Biochemist: The target is a plasmid stabilization system protein from Campylobacterales, possibly just one domain of it. Its sequence is: MYKIILHKKVIKFINSRNPKDKQKIKEKFELLQNNPYPSNYNIDVKKMRNANGFRLRISDYRFLYDVVEDELIIYMENGDNRGDIY

The starting binder is a nanobody: QVQLVESGGGLVQAGGSLRLSCAVSGRISSSALVGWFRQAPGKEREFVATILWNVGTPLYADSVKGRFTISRDTAKNMVFLQMNSLKIEDTALYYCAVERGSPFPVYDDPKDYAYWGQGTQVTVSS

Here is the predicted structure of the unmutated complex.
């Protein structure tokens, strides 16, 4: 339903993950396309406190995205591993 | 099937402006990205800006944000790039391109674009 459009740095992050995690990320992105809001009980989504954007958590990974509702578009700008903060 | 022709390049002083045009022949999918890339001598092709064809939502490289504006005219099958506050480092051959149609398209990766124009040269002088 929603189209996910990725920044290059997001795909680079995903492609450096092992095959099991890549598959899990793909499955969670497919669930995100159905409903990108916190009301989706199949995924771990929160609205970010200081922006209009959202955060999808998958295992130790997080992905930051914006939603353009009128166009049914999800712009995914960032992904990282929580442990990499340090 | 889809052919693209860029125009509007030229020589301009730093701080100046140019407007690039891209005429697209053929059908563009309503959900496709149509964008601008550039290539300076000795460098790889670099993302500049892209736009969702049907709805007109733009995305920009950080290096051009606030200076460049992408737009499109669906009735005329055209895409434009308004370039303001030009810098010497903006000197490049500018290409327009249409999305390949990947399941999760990467908007700033040239590999996700299938159709390319021949380019129009932009040269910024001091």
């Amino acid at each position: 339903m929603y189209k996910i459009i990725l920044h290059k740095k997001v795909i680079k992050f995903i492609n450096s993950r092992n095959p099991k995690d890549k598959q899990k990320i793909k499955e969670k992105f497919e669930l995100l396309q159905n409903n990108p809001y916190p009301s989706n009980y199949n995924i771990d989504v929160k609205k970010m406190r200081n922006a209009n954007g959202f955060r999808l958590r998958i295992s130790d990974y997080r992905f930051l995205y914006d939603v353009v509702e009128d166009e049914l578009i999800i712009y995914m700008e960032n992904g990282d591993n929580r442990g990499d903060i340090y | 099937q889809v052919q693209l022709v860029e125009s509007g390049g030229g020589l301009v002083q730093a701080g100046g402006s140019l407007r690039l045009s891209c005429a697209v022949s053929g059908r563009i999918s309503s959900s496709a990205l149509v964008g601008w890339f550039r290539q300076a001598p000795g460098k790889e092709r670099e993302f500049v800006a892209t736009i969702l064809w049907n709805v007109g939502t733009p995305l920009y490289a950080d290096s051009v944000k606030g200076r460049f504006t992408i737009s499109r005219d669906t009735a005329k099958n055209m895409v434009f790039l308004q370039m303001n506050s030009l810098k010497i480092e903006d000197t490049a051959l500018y290409y327009c391109a249409v999305e390949r149609g990947s399941p999760f398209p990467v908007y700033d990766d040239p590999k996700d674009y299938a159709y390319w124009g021949q380019g129009t040269q932009v040269t910024v002088s001091s």

With each chain numbered sequentially, where is the site?

Structural biologist: It centers on the target's strand from K3 to L6, followed by H7 and the helical K8 and I11. The nanobody's CDR3 runs along this stretch, CDR1 touches K3 and I5, and CDR2 reaches E71, I73 and Y75. All the structures and binding outcomes here are computed from models, not measured.

Biochemist: We begin with the binder mutation S102->L, in CDR3. What happens?

Structural biologist: It is predicted to diminish binding. S102 has no steady contact with the target, and the leucine variant cannot be placed with confidence, so contacts don't explain the loss. The starting design remains the incumbent, our best so far.

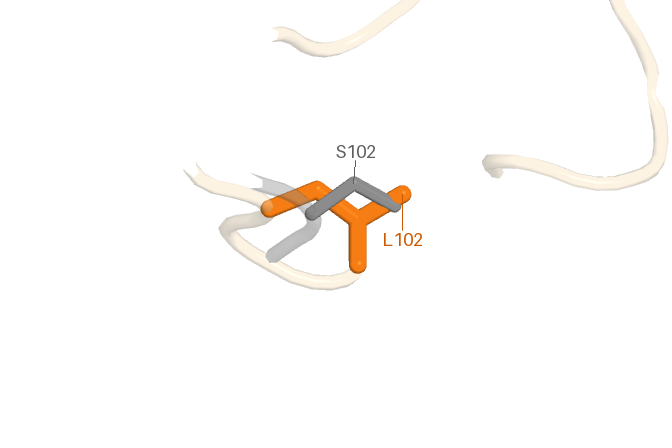
S102->L has no target residue near enough to draw; close-ups show the old side chain in gray, the new in orange and target residues in blue. Throughout, dashed lines are the polar contacts of just the one model drawn; the text follows the consensus of the predictions, so the two can differ.

Biochemist: And its neighbor, P103->S?

Structural biologist: The prediction is about level. Proline makes no lasting contact, and serine only grazes the target's I4 and Q33. The rigid ring seems dispensable, but the incumbent stays.

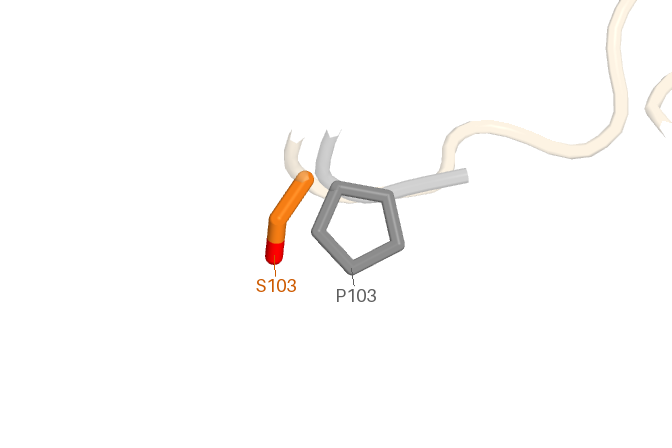
P103->S, with no target residue close enough to show.

Biochemist: What about F104->Y, further along CDR3?

Structural biologist: It is roughly equal by the score and isn't kept. Phenylalanine lies against the target's I4, L6 and F29. Tyrosine retains I4 and L6 but trades F29 for Q33, with which it hydrogen-bonds. Elsewhere, the binder's L33 leaves I5 and its D108 loses a backbone hydrogen bond to K8, so gains and losses may cancel.

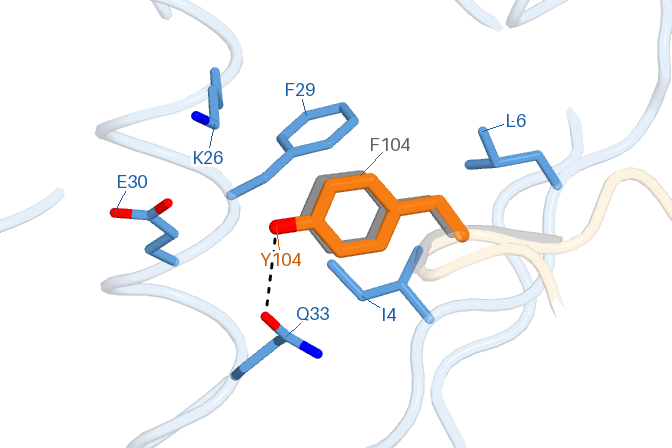
F104->Y among target residues I4, L6, K26, F29, E30 and Q33.

Biochemist: How does Y107->L fare in the same loop?

Structural biologist: It comes out behind in the prediction. Tyrosine rests on the target's I5, L6, H7 and E77, pairs its backbone with L6 and hydrogen-bonds to E77. Leucine has neither the flat ring nor the hydroxyl, which may be why no reliable pose emerges. Y107 stays.

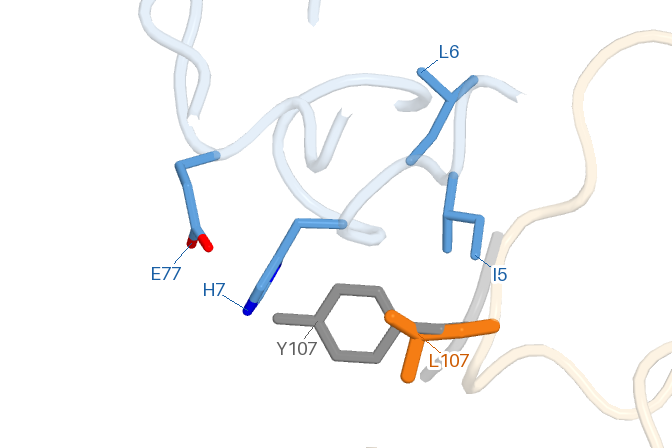
Y107->L beside the target's I5, L6, H7 and E77.

Biochemist: Next is V106->S.

Structural biologist: Predicted binding is essentially unchanged, so valine remains. Serine touches the same target residues, L6, K8 and I11, while contacts elsewhere shuffle in both directions. Apparently a small polar side chain can sit here as well as a small hydrophobic one.

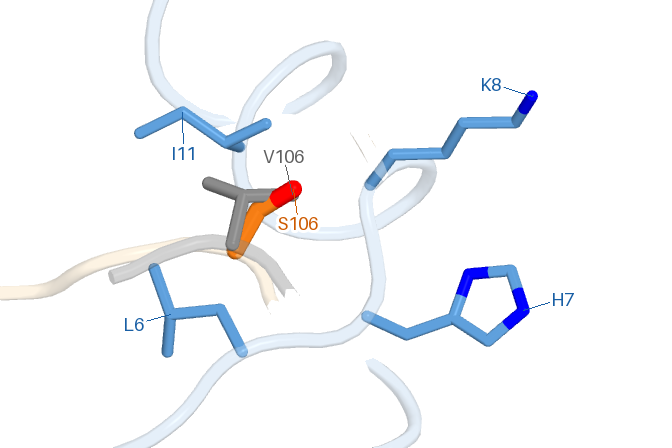
V106->S with the target's L6, H7, K8 and I11.

Biochemist: What does D108->W do?

Structural biologist: It is predicted to impair binding and is dropped. Aspartate nestles against the target's H7 and K8, hydrogen-bonding to both, including K8's backbone. A carboxylate suits the start of a helix, where backbone NH groups lack partners. Bulky tryptophan probably cannot fill that role, and its complex is uncertain.

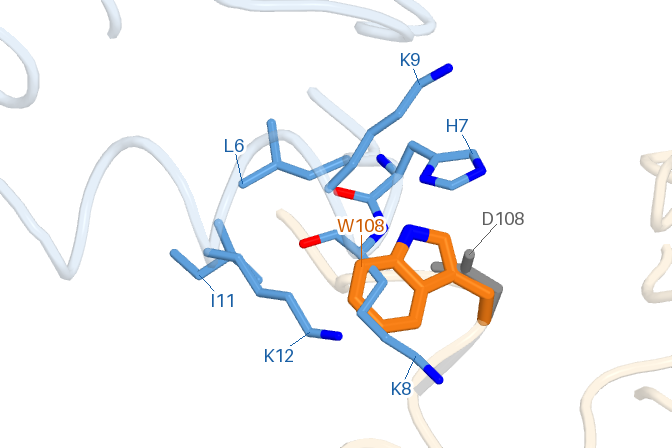
D108->W, laid onto the earlier design's pose, near the target's L6, H7, K8, K9, I11 and K12.

Biochemist: This round pairs two CDR3 mutations, E99->Y and D109->I.

Structural biologist: The pair is inferior by the score, so neither is kept. E99 forms a salt bridge with the target's K3, and D109 lies against K8. The variant has no dependable pose. Removing two acids that face lysines plausibly costs electrostatic attraction, but we can't apportion the loss.

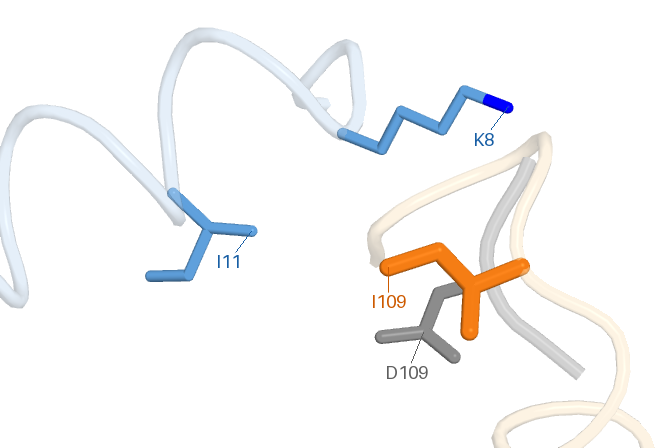
D109->I next to the target's K8 and I11.

Biochemist: Over in CDR1, what of S31->K?

Structural biologist: That is predicted to boost binding, and it makes the new incumbent. The residue's backbone still hydrogen-bonds to the target's K3, and lysine adds a hydrogen bond to the backbone of E71. Its longer reach likely supplies an extra anchor, outweighing the contact that the binder's L52 loses with I5.

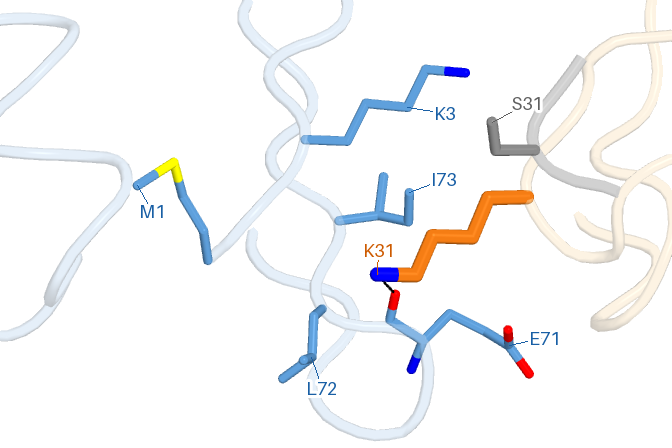
S31->K amid the target's M1, K3, E71, L72 and I73.

Biochemist: With K31 in place, what follows from V106->L and D109->Y?

Structural biologist: Together they come out far behind in the prediction and are discarded. Valine fits against the target's L6, K8 and I11, and aspartate against K8, but the variant cannot be positioned reliably. Crowding near K8 or the lost charge could be responsible; this round cannot separate them.

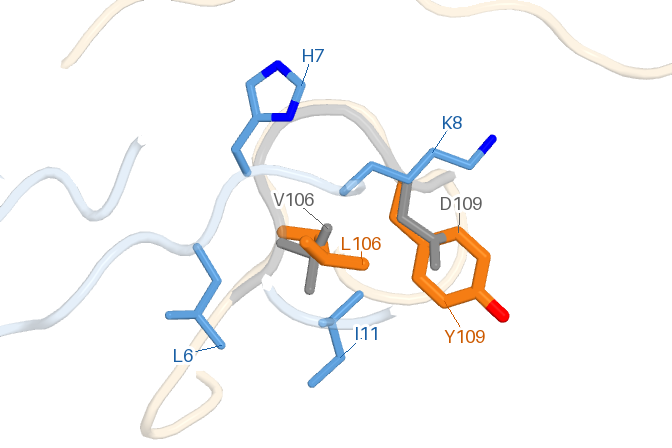
V106->L and D109->Y by the target's L6, H7, K8 and I11.

Biochemist: And P105->V, in the middle of CDR3?

Structural biologist: It is predicted to improve binding greatly and joins K31 in the incumbent. Proline touches the target's K3 and makes a backbone hydrogen bond with L6. Valine keeps both, adds packing on I5 and pairs its backbone with I4. The binder's S102 now hydrogen-bonds through its backbone to K3, and P103 to I4 and Q33, though F104 no longer touches Q33.

Proline has no backbone NH to donate, whereas valine has one and favors an extended strand. I infer that the change lets CDR3 zip along the target's strand.

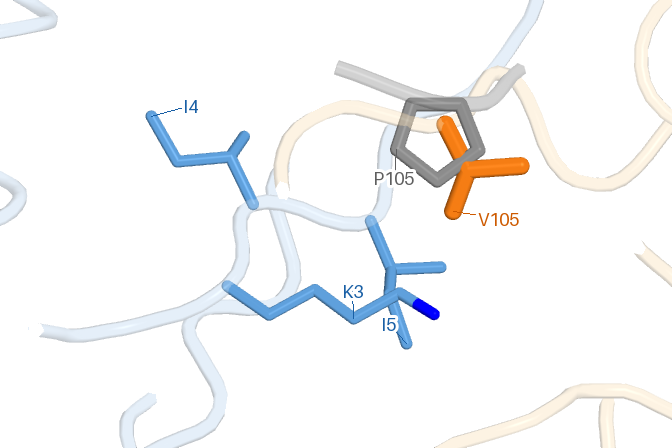
P105->V alongside the target's K3, I4 and I5.

Biochemist: In CDR2, how do N54->Q and L59->V do?

Structural biologist: They make little difference to the prediction, and the incumbent holds. Glutamine still touches the target's E71 but loses asparagine's hydrogen bond to it, while valine, like leucine, rests on Y75. The binder's S30 picks up a hydrogen bond to E71, among other shifts, perhaps compensating.

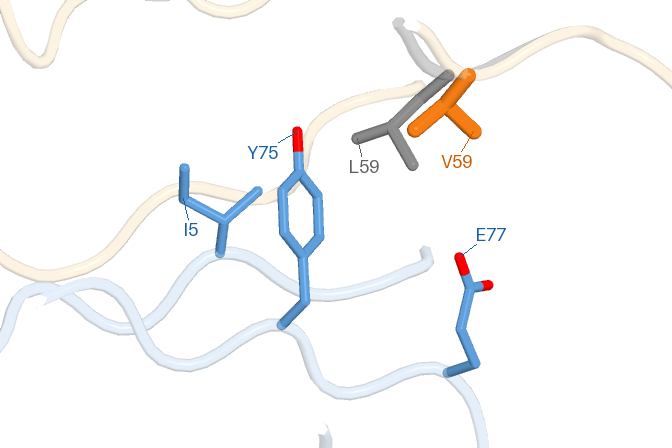
L59->V near the target's I5, Y75 and E77.

Biochemist: Then V55->T in CDR2, with F104->V in CDR3?

Structural biologist: This combination is superior by the score, and both mutations enter the incumbent. Threonine sits against the target's E71 as valine did, and its polarity may suit that acidic neighbor. At 104, phenylalanine by now touches I4, L6, I11 and F29, while valine reaches only I4 and L6. The contacts don't explain the gain, and neither mutation can take sole credit.

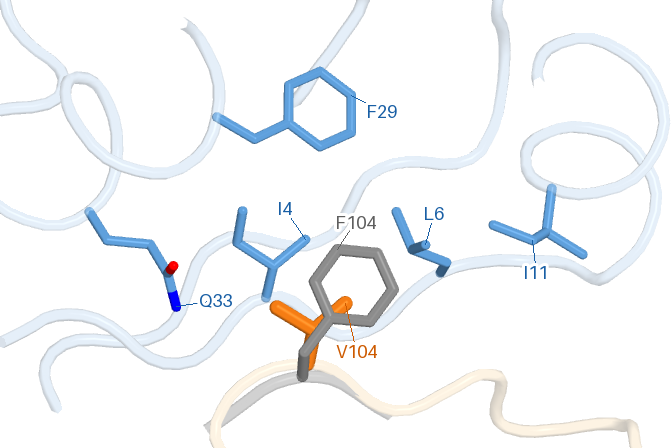
F104->V with the target's I4, L6, I11, F29 and Q33.

Biochemist: What happens with V104->A?

Structural biologist: Predicted binding hardly moves, and valine is retained. Alanine gives up L6 and merely brushes I4, and the binder's K31 loses its backbone hydrogen bond to K3. Side-chain packing at 104 seems to contribute little.

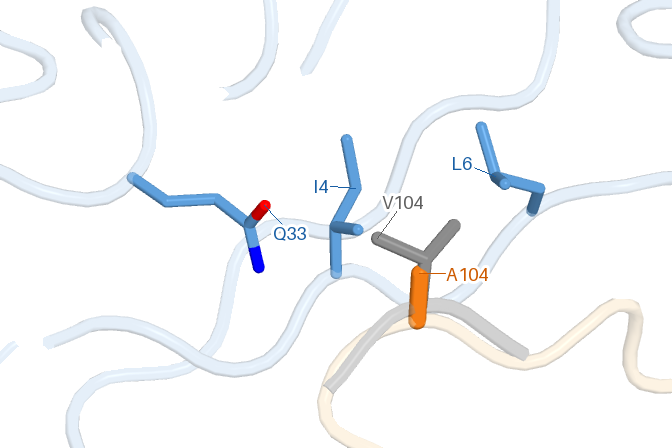
V104->A facing the target's I4, L6 and Q33.

Biochemist: How about Y107->F?

Structural biologist: It is predicted to diminish binding, so tyrosine stays. Phenylalanine preserves the packing on the target's I5, L6 and H7 and the backbone pairing with L6, but loses E77 altogether. The binder's D108 regains a hydrogen bond to H7 without making up the difference. Since only the hydroxyl is removed, its bond to E77 probably matters.

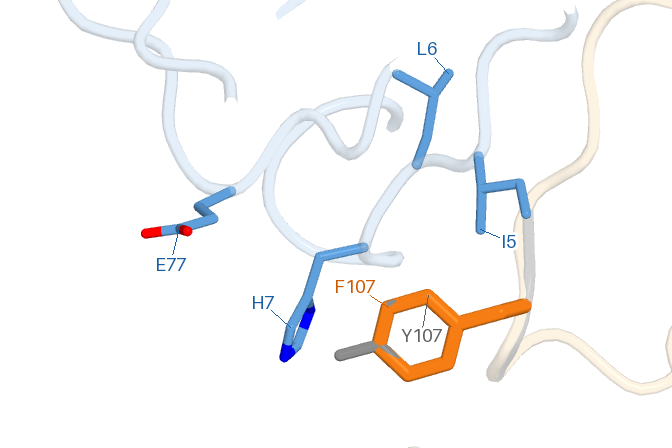
Y107->F against the target's I5, L6, H7 and E77.

Biochemist: And Y107->N?

Structural biologist: Asparagine is far inferior by the score, gives no trustworthy pose and is set aside. It can hydrogen-bond, but is probably too short to cover the target's I5 and H7 and reach E77. Taken with leucine and phenylalanine, this suggests the position needs both ring and hydroxyl.

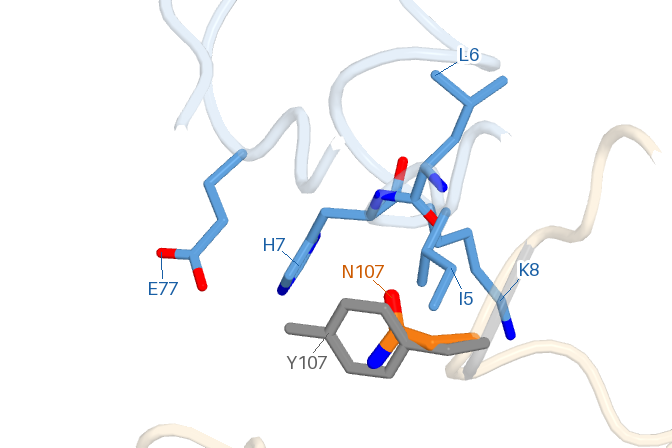
Y107->N with the target's I5, L6, H7, K8 and E77.

Biochemist: What comes of V106->F?

Structural biologist: It is predicted to impair binding severely, and valine stays. The contacts with the target's L6, K8 and I11 give way to an uncertain complex. Serine is tolerated here, while phenylalanine and the leucine-containing pair fall well behind, so space is probably tight.

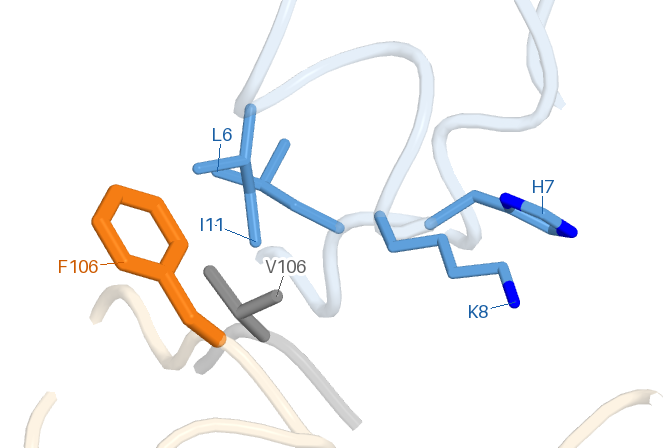
V106->F beside the target's L6, H7, K8 and I11.

Biochemist: What about N54->S in CDR2 with D108->V in CDR3?

Structural biologist: They come out far behind in the prediction, leaving the incumbent in place. Serine maintains the hydrogen bond to the target's E71. Valine still touches K8 but loses H7 and aspartate's hydrogen bonds with K8. Elsewhere, the binder's Y107 swaps its E77 bond for one to H7, T55 leaves E71 and L59 leaves Y75. Given the tryptophan result, I suspect position 108, although this round doesn't isolate it.

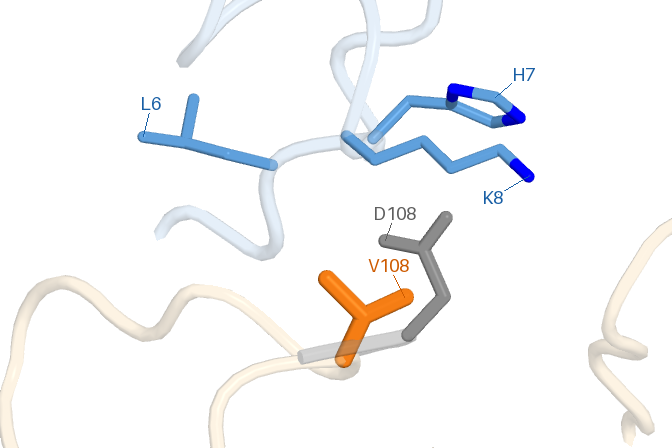
D108->V next to the target's L6, H7 and K8.

Biochemist: And V104->I?

Structural biologist: It is about even by the score, so valine remains. Isoleucine keeps the target's I4 and L6 and also reaches Q33, to no predicted benefit, again suggesting a permissive position.

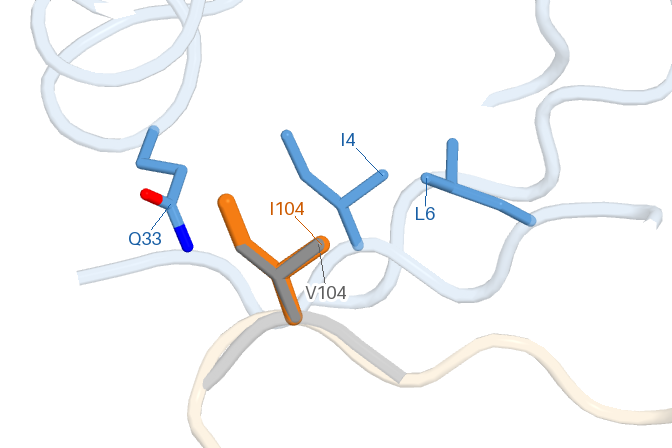
V104->I near the target's I4, L6 and Q33.

Biochemist: Which design is best overall?

Structural biologist: The one carrying S31->K, V55->T, F104->V and P105->V. It comes out far ahead of the start in the prediction, with a confidently modeled interface: QVQLVESGGGLVQAGGSLRLSCAVSGRISSKALVGWFRQAPGKEREFVATILWNTGTPLYADSVKGRFTISRDTAKNMVFLQMNSLKIEDTALYYCAVERGSPVVVYDDPKDYAYWGQGTQVTVSS

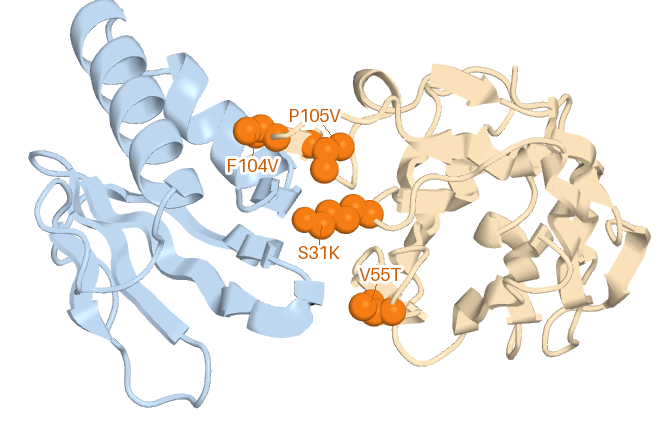
The whole final complex, with the target in pale blue, the binder in pale orange and side chains that differ from the start as orange spheres.

Biochemist: So what does this target want from a binder?

Structural biologist: The predictions favor a CDR3 that pairs backbone to backbone with the target's I4 and L6, with valine rather than proline at binder position 105. They favor a small residue at 106, tyrosine at 107 to cover I5 and H7 and bond to E77, and aspartate at 108 against K8. In CDR1, lysine at 31 adds a link to E71's backbone. The acids E99 and D109, facing the target's K3 and K8, look worth keeping, though they are changed only in pairs of mutations.

Position 104 accepts varied side chains, and 103 and the CDR2 contacts allow some change. The predictions argue against bulk at 106, hydrophobic replacements at 108, leucine at 102, and losing either the ring or the hydroxyl at 107.